# Replacing side chains in a nanobody against acylphosphatase

Our target was a bacterial acylphosphatase: MAMAKARAIVRITGEVQGVGFRNFTVRKARPLGLSGYVQNLRDGSVRAEIEGERDQIEKLLEILKTEGPGQIENLEVIWSDYLDEFTGFGIQM

Our starting nanobody, numbered sequentially, was: QVQLQESGGGLVQAGGSLRLSCAASGNPFDLILMGWYRQAPGKEREFVAAISNSGYTKYADSVKGRFTISRDNAKNTVYLQMNSLKPEDTAVYYCASLGPRYWGQGTQVTVSS

Predicted structure:
Amino acid sequence: MAMAKARAIVRITGEVQGVGFRNFTVRKARPLGLSGYVQNLRDGSVRAEIEGERDQIEKLLEILKTEGPGQIENLEVIWSDYLDEFTGFGIQM
Amino acid sequence: QVQLQESGGGLVQAGGSLRLSCAASGNPFDLILMGWYRQAPGKEREFVAAISNSGYTKYADSVKGRFTISRDNAKNTVYLQMNSLKPEDTAVYYCASLGPRYWGQGTQVTVSS
Repeated sequence: MAMAKARAIVRITGEVQGVGFRNFTVRKARPLGLSGYVQNLRDGSVRAEIEGERDQIEKLLEILKTEGPGQIENLEVIWSDYLDEFTGFGIQM
Repeated sequence: QVQLQESGGGLVQAGGSLRLSCAASGNPFDLILMGWYRQAPGKEREFVAAISNSGYTKYADSVKGRFTISRDNAKNTVYLQMNSLKPEDTAVYYCASLGPRYWGQGTQVTVSS
């Protein structure tokens, strides 16, 4: 019986800061039962670390690509081990 | 690419302590989540501990309370402090990046009774 829980480390580039992207991400992640954070980085990119059911993480990433504000140029995902690090999903400053 | 180099292994008596170090290099995005695994002869490699770049830690049940993982982000170094060592802790210990999966060469830890 394999565990379905996963962790994604995500880097998003493009017109993704100052456009409501982080708030959008939080609003979409929470109903999917996902935990983690989304953060603007100094280089203009956005980082997220997302834990939860693998298929729900994939669903969030698709929503960001197709419905998110701004314009994503690249969304890089590294799949990693679930650590149960986070208790909610929020913006990290 | 990520490169990882362990050090600090050796022979120690049961009840003793060792501190392992892992010098890491690579893109910071690839080094966000780091950890230690170990492999005893004839067994599969098993999880020991993980640490995020924020300092959150997780441990295998078999080492909780005895081992402490830490990191110094300025030096790109991860540590494993191993206390109250037991013969069953004998293994090759591997540093790992846990986002993109990379391994060090391993360092032997041998705990004698």

Every complex here was modeled, and every binding outcome is a prediction rather than a measurement.

## S52D/Y56G/L98F

The sequence containing S52D/Y56G/L98F was predicted to bind far more loosely than the parent, our starting nanobody, and could not be placed reliably. In the parent's CDR2, Ser52 hydrogen-bonded to target Glu85 and Tyr56 packed against it, while CDR3's Leu98 made a backbone hydrogen bond to target Ser80. Aspartate might have repelled Glu85, and glycine removed a whole ring.

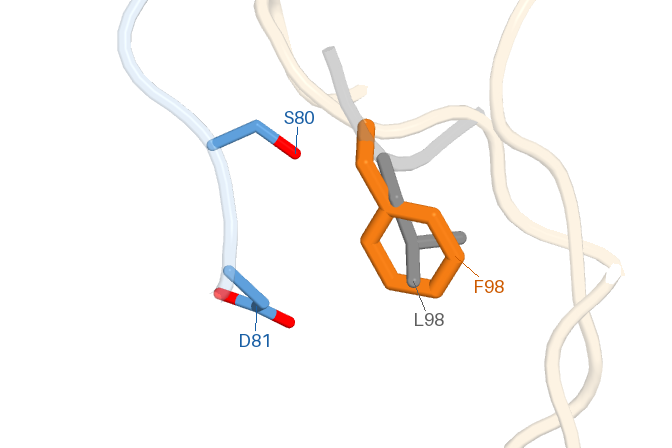
L98F on the parent's pose by target Ser80 and Asp81, with the old side chain gray, the new orange and the target blue. Dashes in these pictures mark polar contacts in a single prediction; only those that persist from model to model count as bonds in the text.

## L33I/N53R/Y56L

L33I/N53R/Y56L sharply reduced predicted target engagement, leaving the pose uncertain. CDR1's Leu33 had packed against target Arg7 and Leu83, and CDR2's Asn53 had grazed target Arg47. Arginine beside arginine was one possible problem, and losing the Tyr56 ring another.

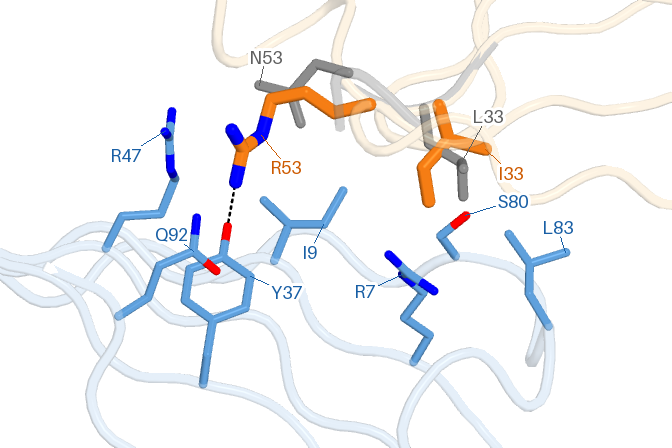
L33I/N53R with target Arg7, Arg47 and Leu83.

## L98R

Predicted binding after L98R was far worse than the parent's, with no trustworthy pose. Leu98 had bonded through its backbone, which arginine shares, so we might suspect that the long side chain fitted poorly.

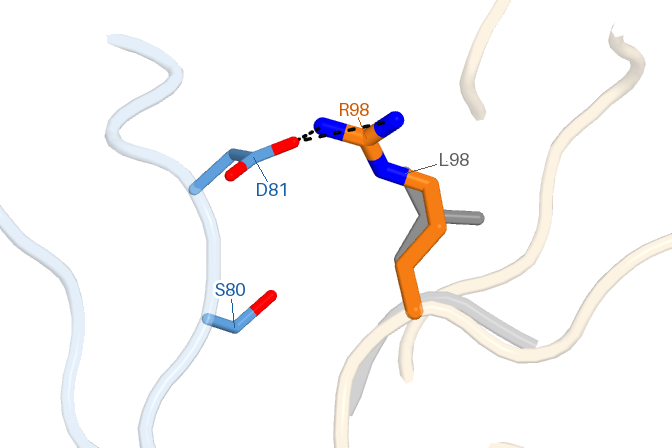
L98R with target Ser80 and Asp81.

## K58L/R101T

K58L/R101T came out probably far looser than the parent, and its placement was unresolved. CDR2's Lys58 had hydrogen-bonded to the backbone of target Leu83, and CDR3's Arg101 had formed a salt bridge with target Asp81. Both positive charges were now gone from beside an acidic loop.

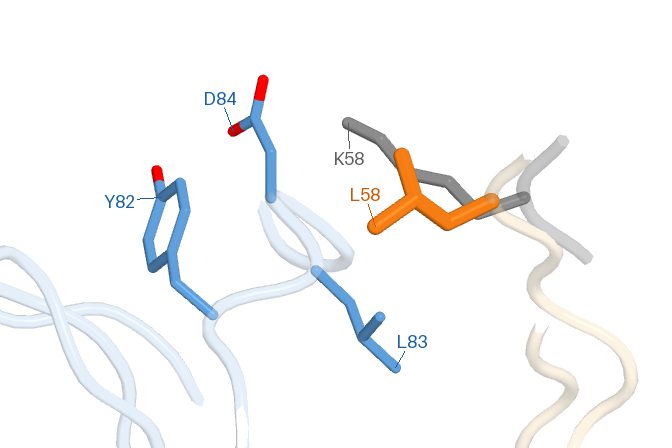
K58L with target Tyr82, Leu83 and Asp84.

## F29Y/S52W/G99A

The sequence containing F29Y/S52W/G99A was expected to bind far more loosely and found no convincing pose. CDR1's Phe29 had rested on target strand residues including Ile9 and Arg11, while CDR3's Gly99 had only brushed the surface. Tryptophan may have been too large for Ser52's place beside target Glu85.

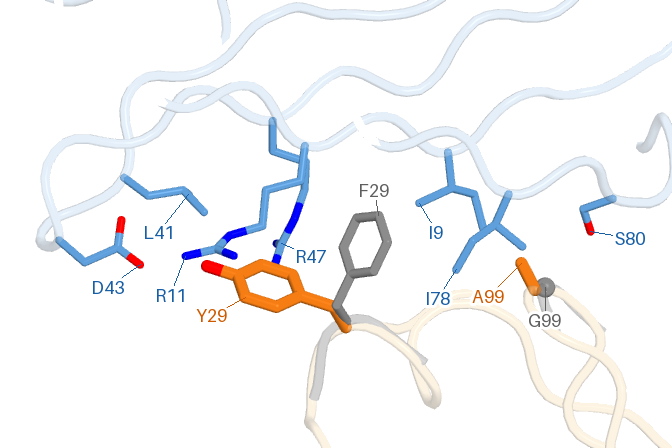
F29Y/G99A on the parent's pose, with target Ile9, Arg11 and Ile78.

## I32A/A50Y

With I32A/A50Y, modeled engagement fell steeply and the pose became unreliable. CDR1's Ile32 had packed on target Arg47, and CDR2's Ala50 on target Leu83. Shrinking one could have left a gap, and enlarging the other could have caused crowding.

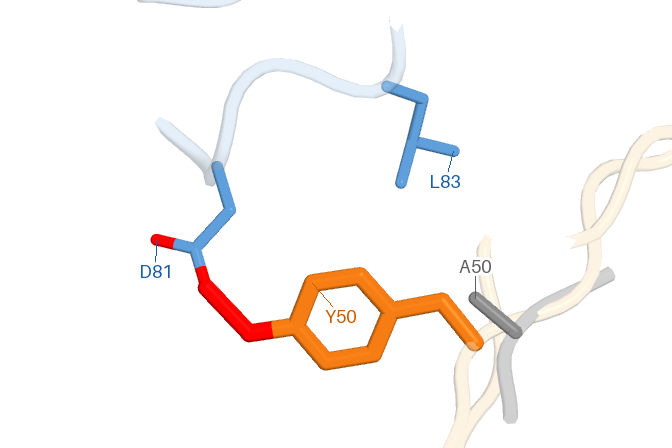
A50Y with target Asp81 and Leu83.

## I32P/L98R/G99E

Binding after I32P/L98R/G99E was computed to be far worse, without a dependable pose. L98R had already done that alone, so we learned little about proline facing target Arg47 or glutamate near target Ile78.

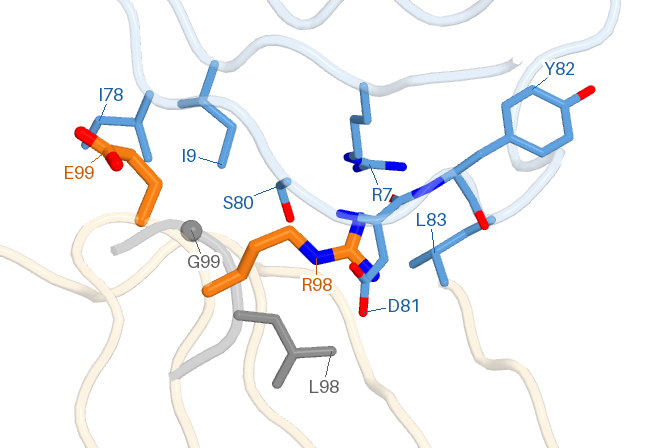
L98R/G99E on the parent's pose, with target Ile78, Ser80 and Asp81.

## L98G

L98G was predicted to be far tighter and became the parent. Position 98 lost its bond to target Ser80 and merely grazed Ile78. The binder's Tyr56 gained packing on target Asp84, and Lys58 bonded to the backbone of target Tyr82. However, Leu33 and Ala50 stopped packing on target Leu83, and framework Tyr37 lost its hydrogen bond to target Asp81.

These contacts hardly explained the gain. Perhaps glycine's small size and flexibility let CDR3 settle more comfortably.

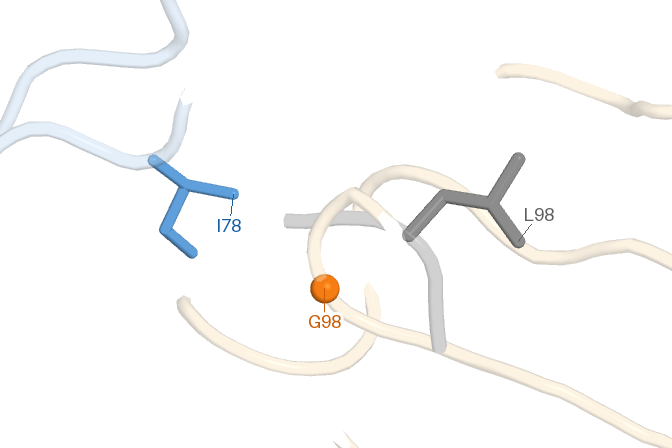
L98G by target Ile78, with the old binder laid onto the new pose.

## S52I

The sequence containing S52I was predicted to bind far more loosely and had no clear placement. Isoleucine could not replace serine's hydrogen bond to target Glu85, which suggested that this site wanted a small donor.

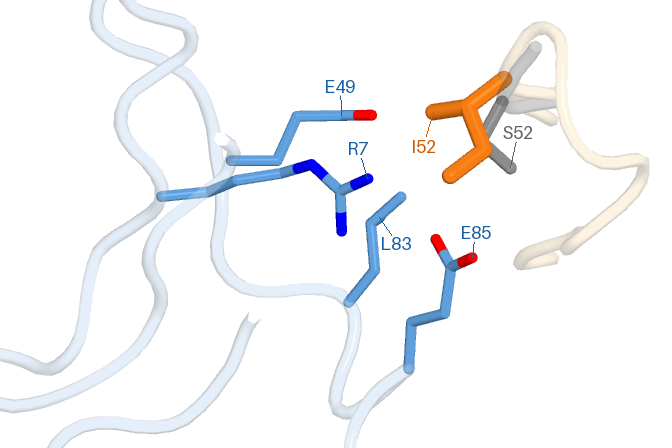
S52I with target Leu83 and Glu85.

## D30R/G99L/R101Y

D30R/G99L/R101Y greatly reduced computed engagement. All three positions had only skimmed the target around Ile78. Now CDR1's Arg30 formed a salt bridge with target Glu76, and both Arg30 and Tyr101 packed on target Ile78, while Leu99 made little contact. The added contacts did not account for the decline.

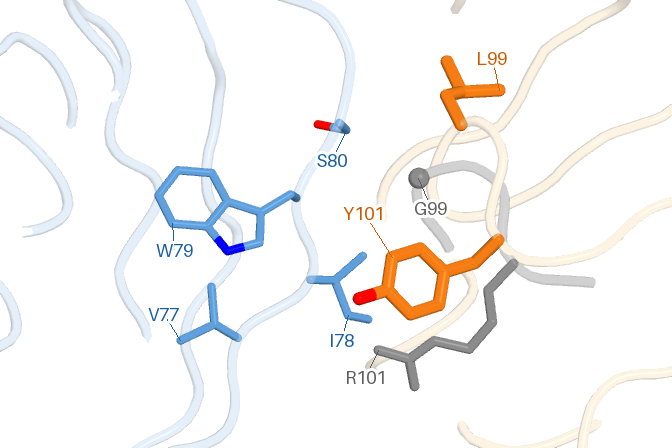
G99L/R101Y with target Val77, Ile78, Trp79 and Ser80.

## I32L/Y56F/P100H

Predicted binding after I32L/Y56F/P100H was better, and this variant became the parent. Leu32 kept target Arg47 but let go of Ile9. Phe56 gave up tyrosine's hydrogen bonds to the target backbone yet still packed on Leu83, Asp84 and Glu85. In CDR3, His100 hydrogen-bonded to target Asp81, where proline had made no lasting contact.

The binder's Leu33 also regained target Leu83, and Tyr37 regained Asp81. No single replacement could take the credit, but the hydroxyl at 56 appeared dispensable.

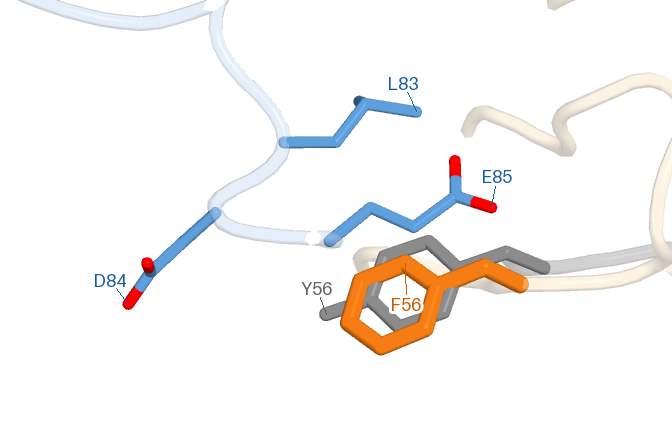
Y56F with target Leu83, Asp84 and Glu85.

## D30Y/L32V/F56Q

D30Y/L32V/F56Q looked far looser than the parent in the prediction. Tyr30 gained a hydrogen bond to target Glu76, and Val32 traded target Arg47 for Ile9 and Glu49. Gln56 retained only Glu85 of its target loop partners, suggesting that glutamine covered less than the flat ring had.

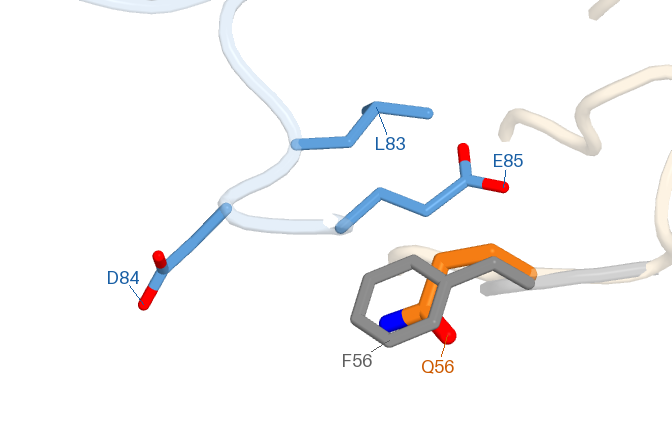
F56Q with target Leu83, Asp84 and Glu85.

## F29L/D30V

The sequence containing F29L/D30V was expected to bind more loosely. Leu29 kept most of phenylalanine's partners but lost target Val10, while Val30 packed on target Ile78. That new packing may not have repaid the loss of the ring.

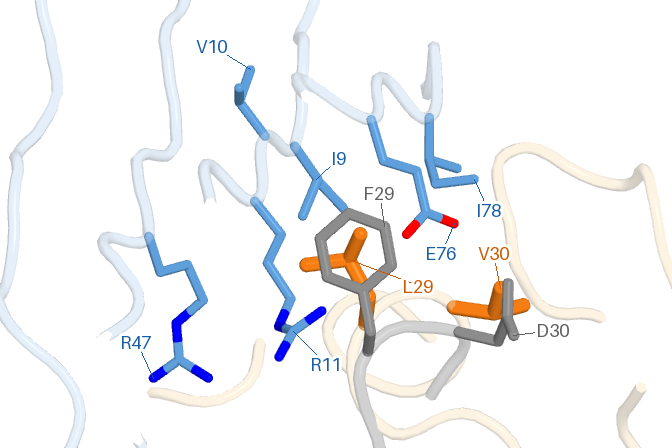
F29L/D30V with target Ile9, Val10, Arg11 and Ile78.

## F56I/G99T

F56I/G99T cut predicted engagement substantially. Thr99 packed on target Ile78, which glycine had only brushed, but Ile56 lost target Leu83 and Asp84. A hydrophobic side chain alone was apparently not enough at 56, although threonine may have shared the blame.

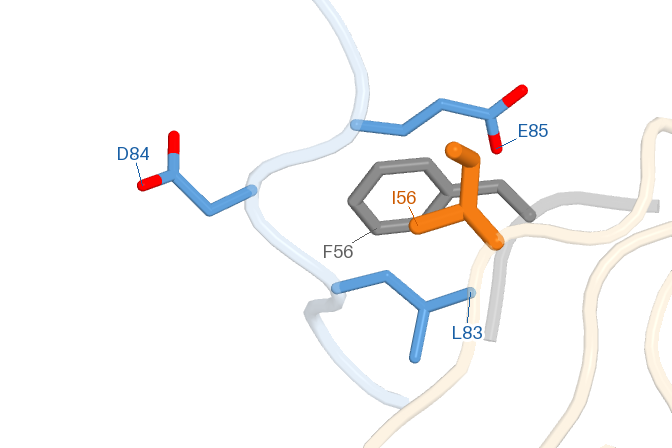
F56I with target Leu83, Asp84 and Glu85.

## F29Y/G99S

Modeled binding after F29Y/G99S was better, giving us a new parent. Tyr29 kept target Ile9, Val10 and Arg11, left Glu76 and Ile78, and both packed on and hydrogen-bonded to Arg47. Ser99 touched as lightly as glycine had, but neighboring Gly98 gained a backbone-to-backbone hydrogen bond with target Asp81, on which His100 now also packed.

Either replacement could have helped. F29Y's earlier showing alongside S52W and G99A had evidently been no verdict on tyrosine itself.

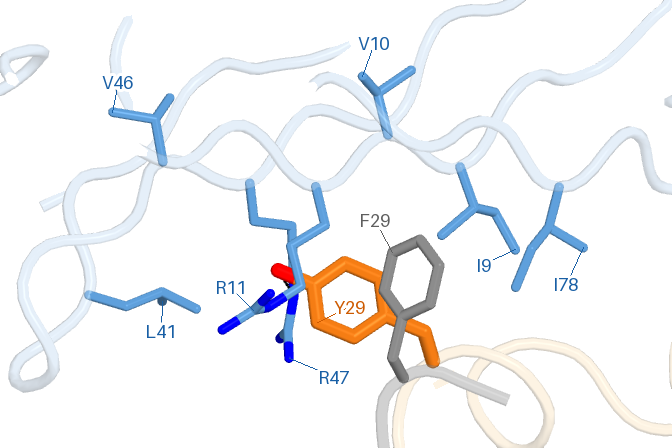
F29Y with target Ile9, Val10, Arg11 and Arg47.

## Y29L/L32F/F56M

Y29L/L32F/F56M was probably looser than the parent, by the prediction. Leu29 lost target Val10, Arg11 and Arg47, moving toward Glu76 and Ile78, while Phe32 added target Glu49. Met56 held only target Glu85, and Lys58 lost its bond to target Tyr82. A ring added at 32 seemingly did not offset those removed at 29 and 56.

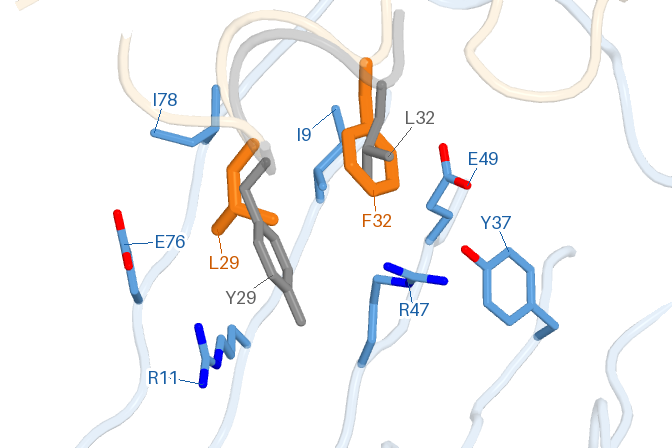
Y29L/L32F with target Ile9, Arg11, Arg47 and Glu49.

## Y29W/R101K

The sequence containing Y29W/R101K was predicted to bind about as tightly as the parent, which we kept. Trp29 lost target Val10 and the hydrogen bond to Arg47, but still packed on Ile9, Arg11 and Arg47 and reached Leu41. Lys101 made no lasting contact, where arginine had only grazed target Ile78. Aromatic packing at 29 perhaps mattered more than the hydrogen bond.

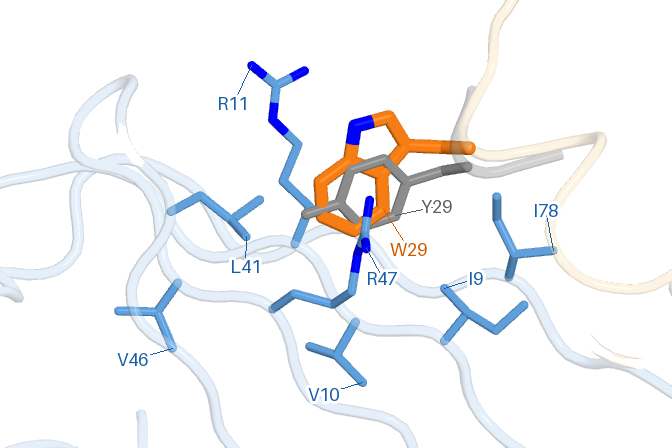
Y29W with target Ile9, Arg11, Leu41 and Arg47.

## What the predictions favored

Our best design carried F29Y/I32L/Y56F/L98G/G99S/P100H and was predicted to bind far better than the start, with a confidently modeled interface.

Its sequence was: QVQLQESGGGLVQAGGSLRLSCAASGNPYDLLLMGWYRQAPGKEREFVAAISNSGFTKYADSVKGRFTISRDNAKNTVYLQMNSLKPEDTAVYYCASGSHRYWGQGTQVTVSS

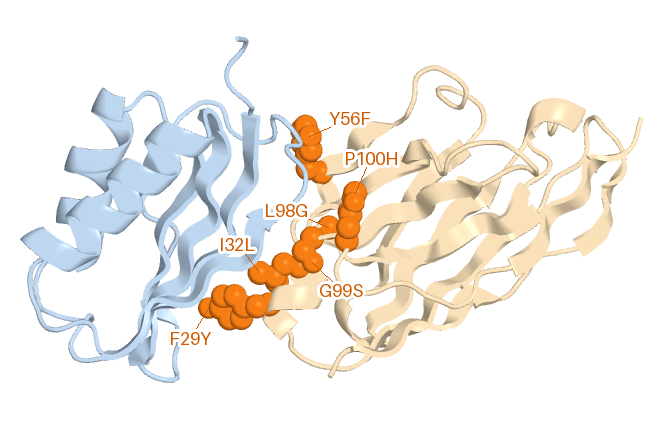
The final complex, with the target pale blue, the binder pale orange and the replaced side chains as orange spheres.

On the target's strands, the predictions favored an aromatic residue at binder position 29, lying over Ile9 and Arg11. Leucines at 32 and 33 supplied further packing, on target Arg47 and Arg7 respectively.

Along the target's acidic loop, they favored a ring at binder position 56 and a small donor at 52, where Ser52 joined Ser54 in bonding to target Glu85. The binder's Lys58 held the backbone of target Tyr82, while Tyr37, Gly98 and His100 converged on target Asp81. Glycine at 98 was the only gain traced to a single replacement.

The predictions argued against large side chains at 52 and 98, against giving up the rings at 29 and 56, and against pursuing extra contacts from position 30 to target Glu76 and Ile78. Much of that evidence came from combined replacements, and only S52I and L98R were isolated as harmful.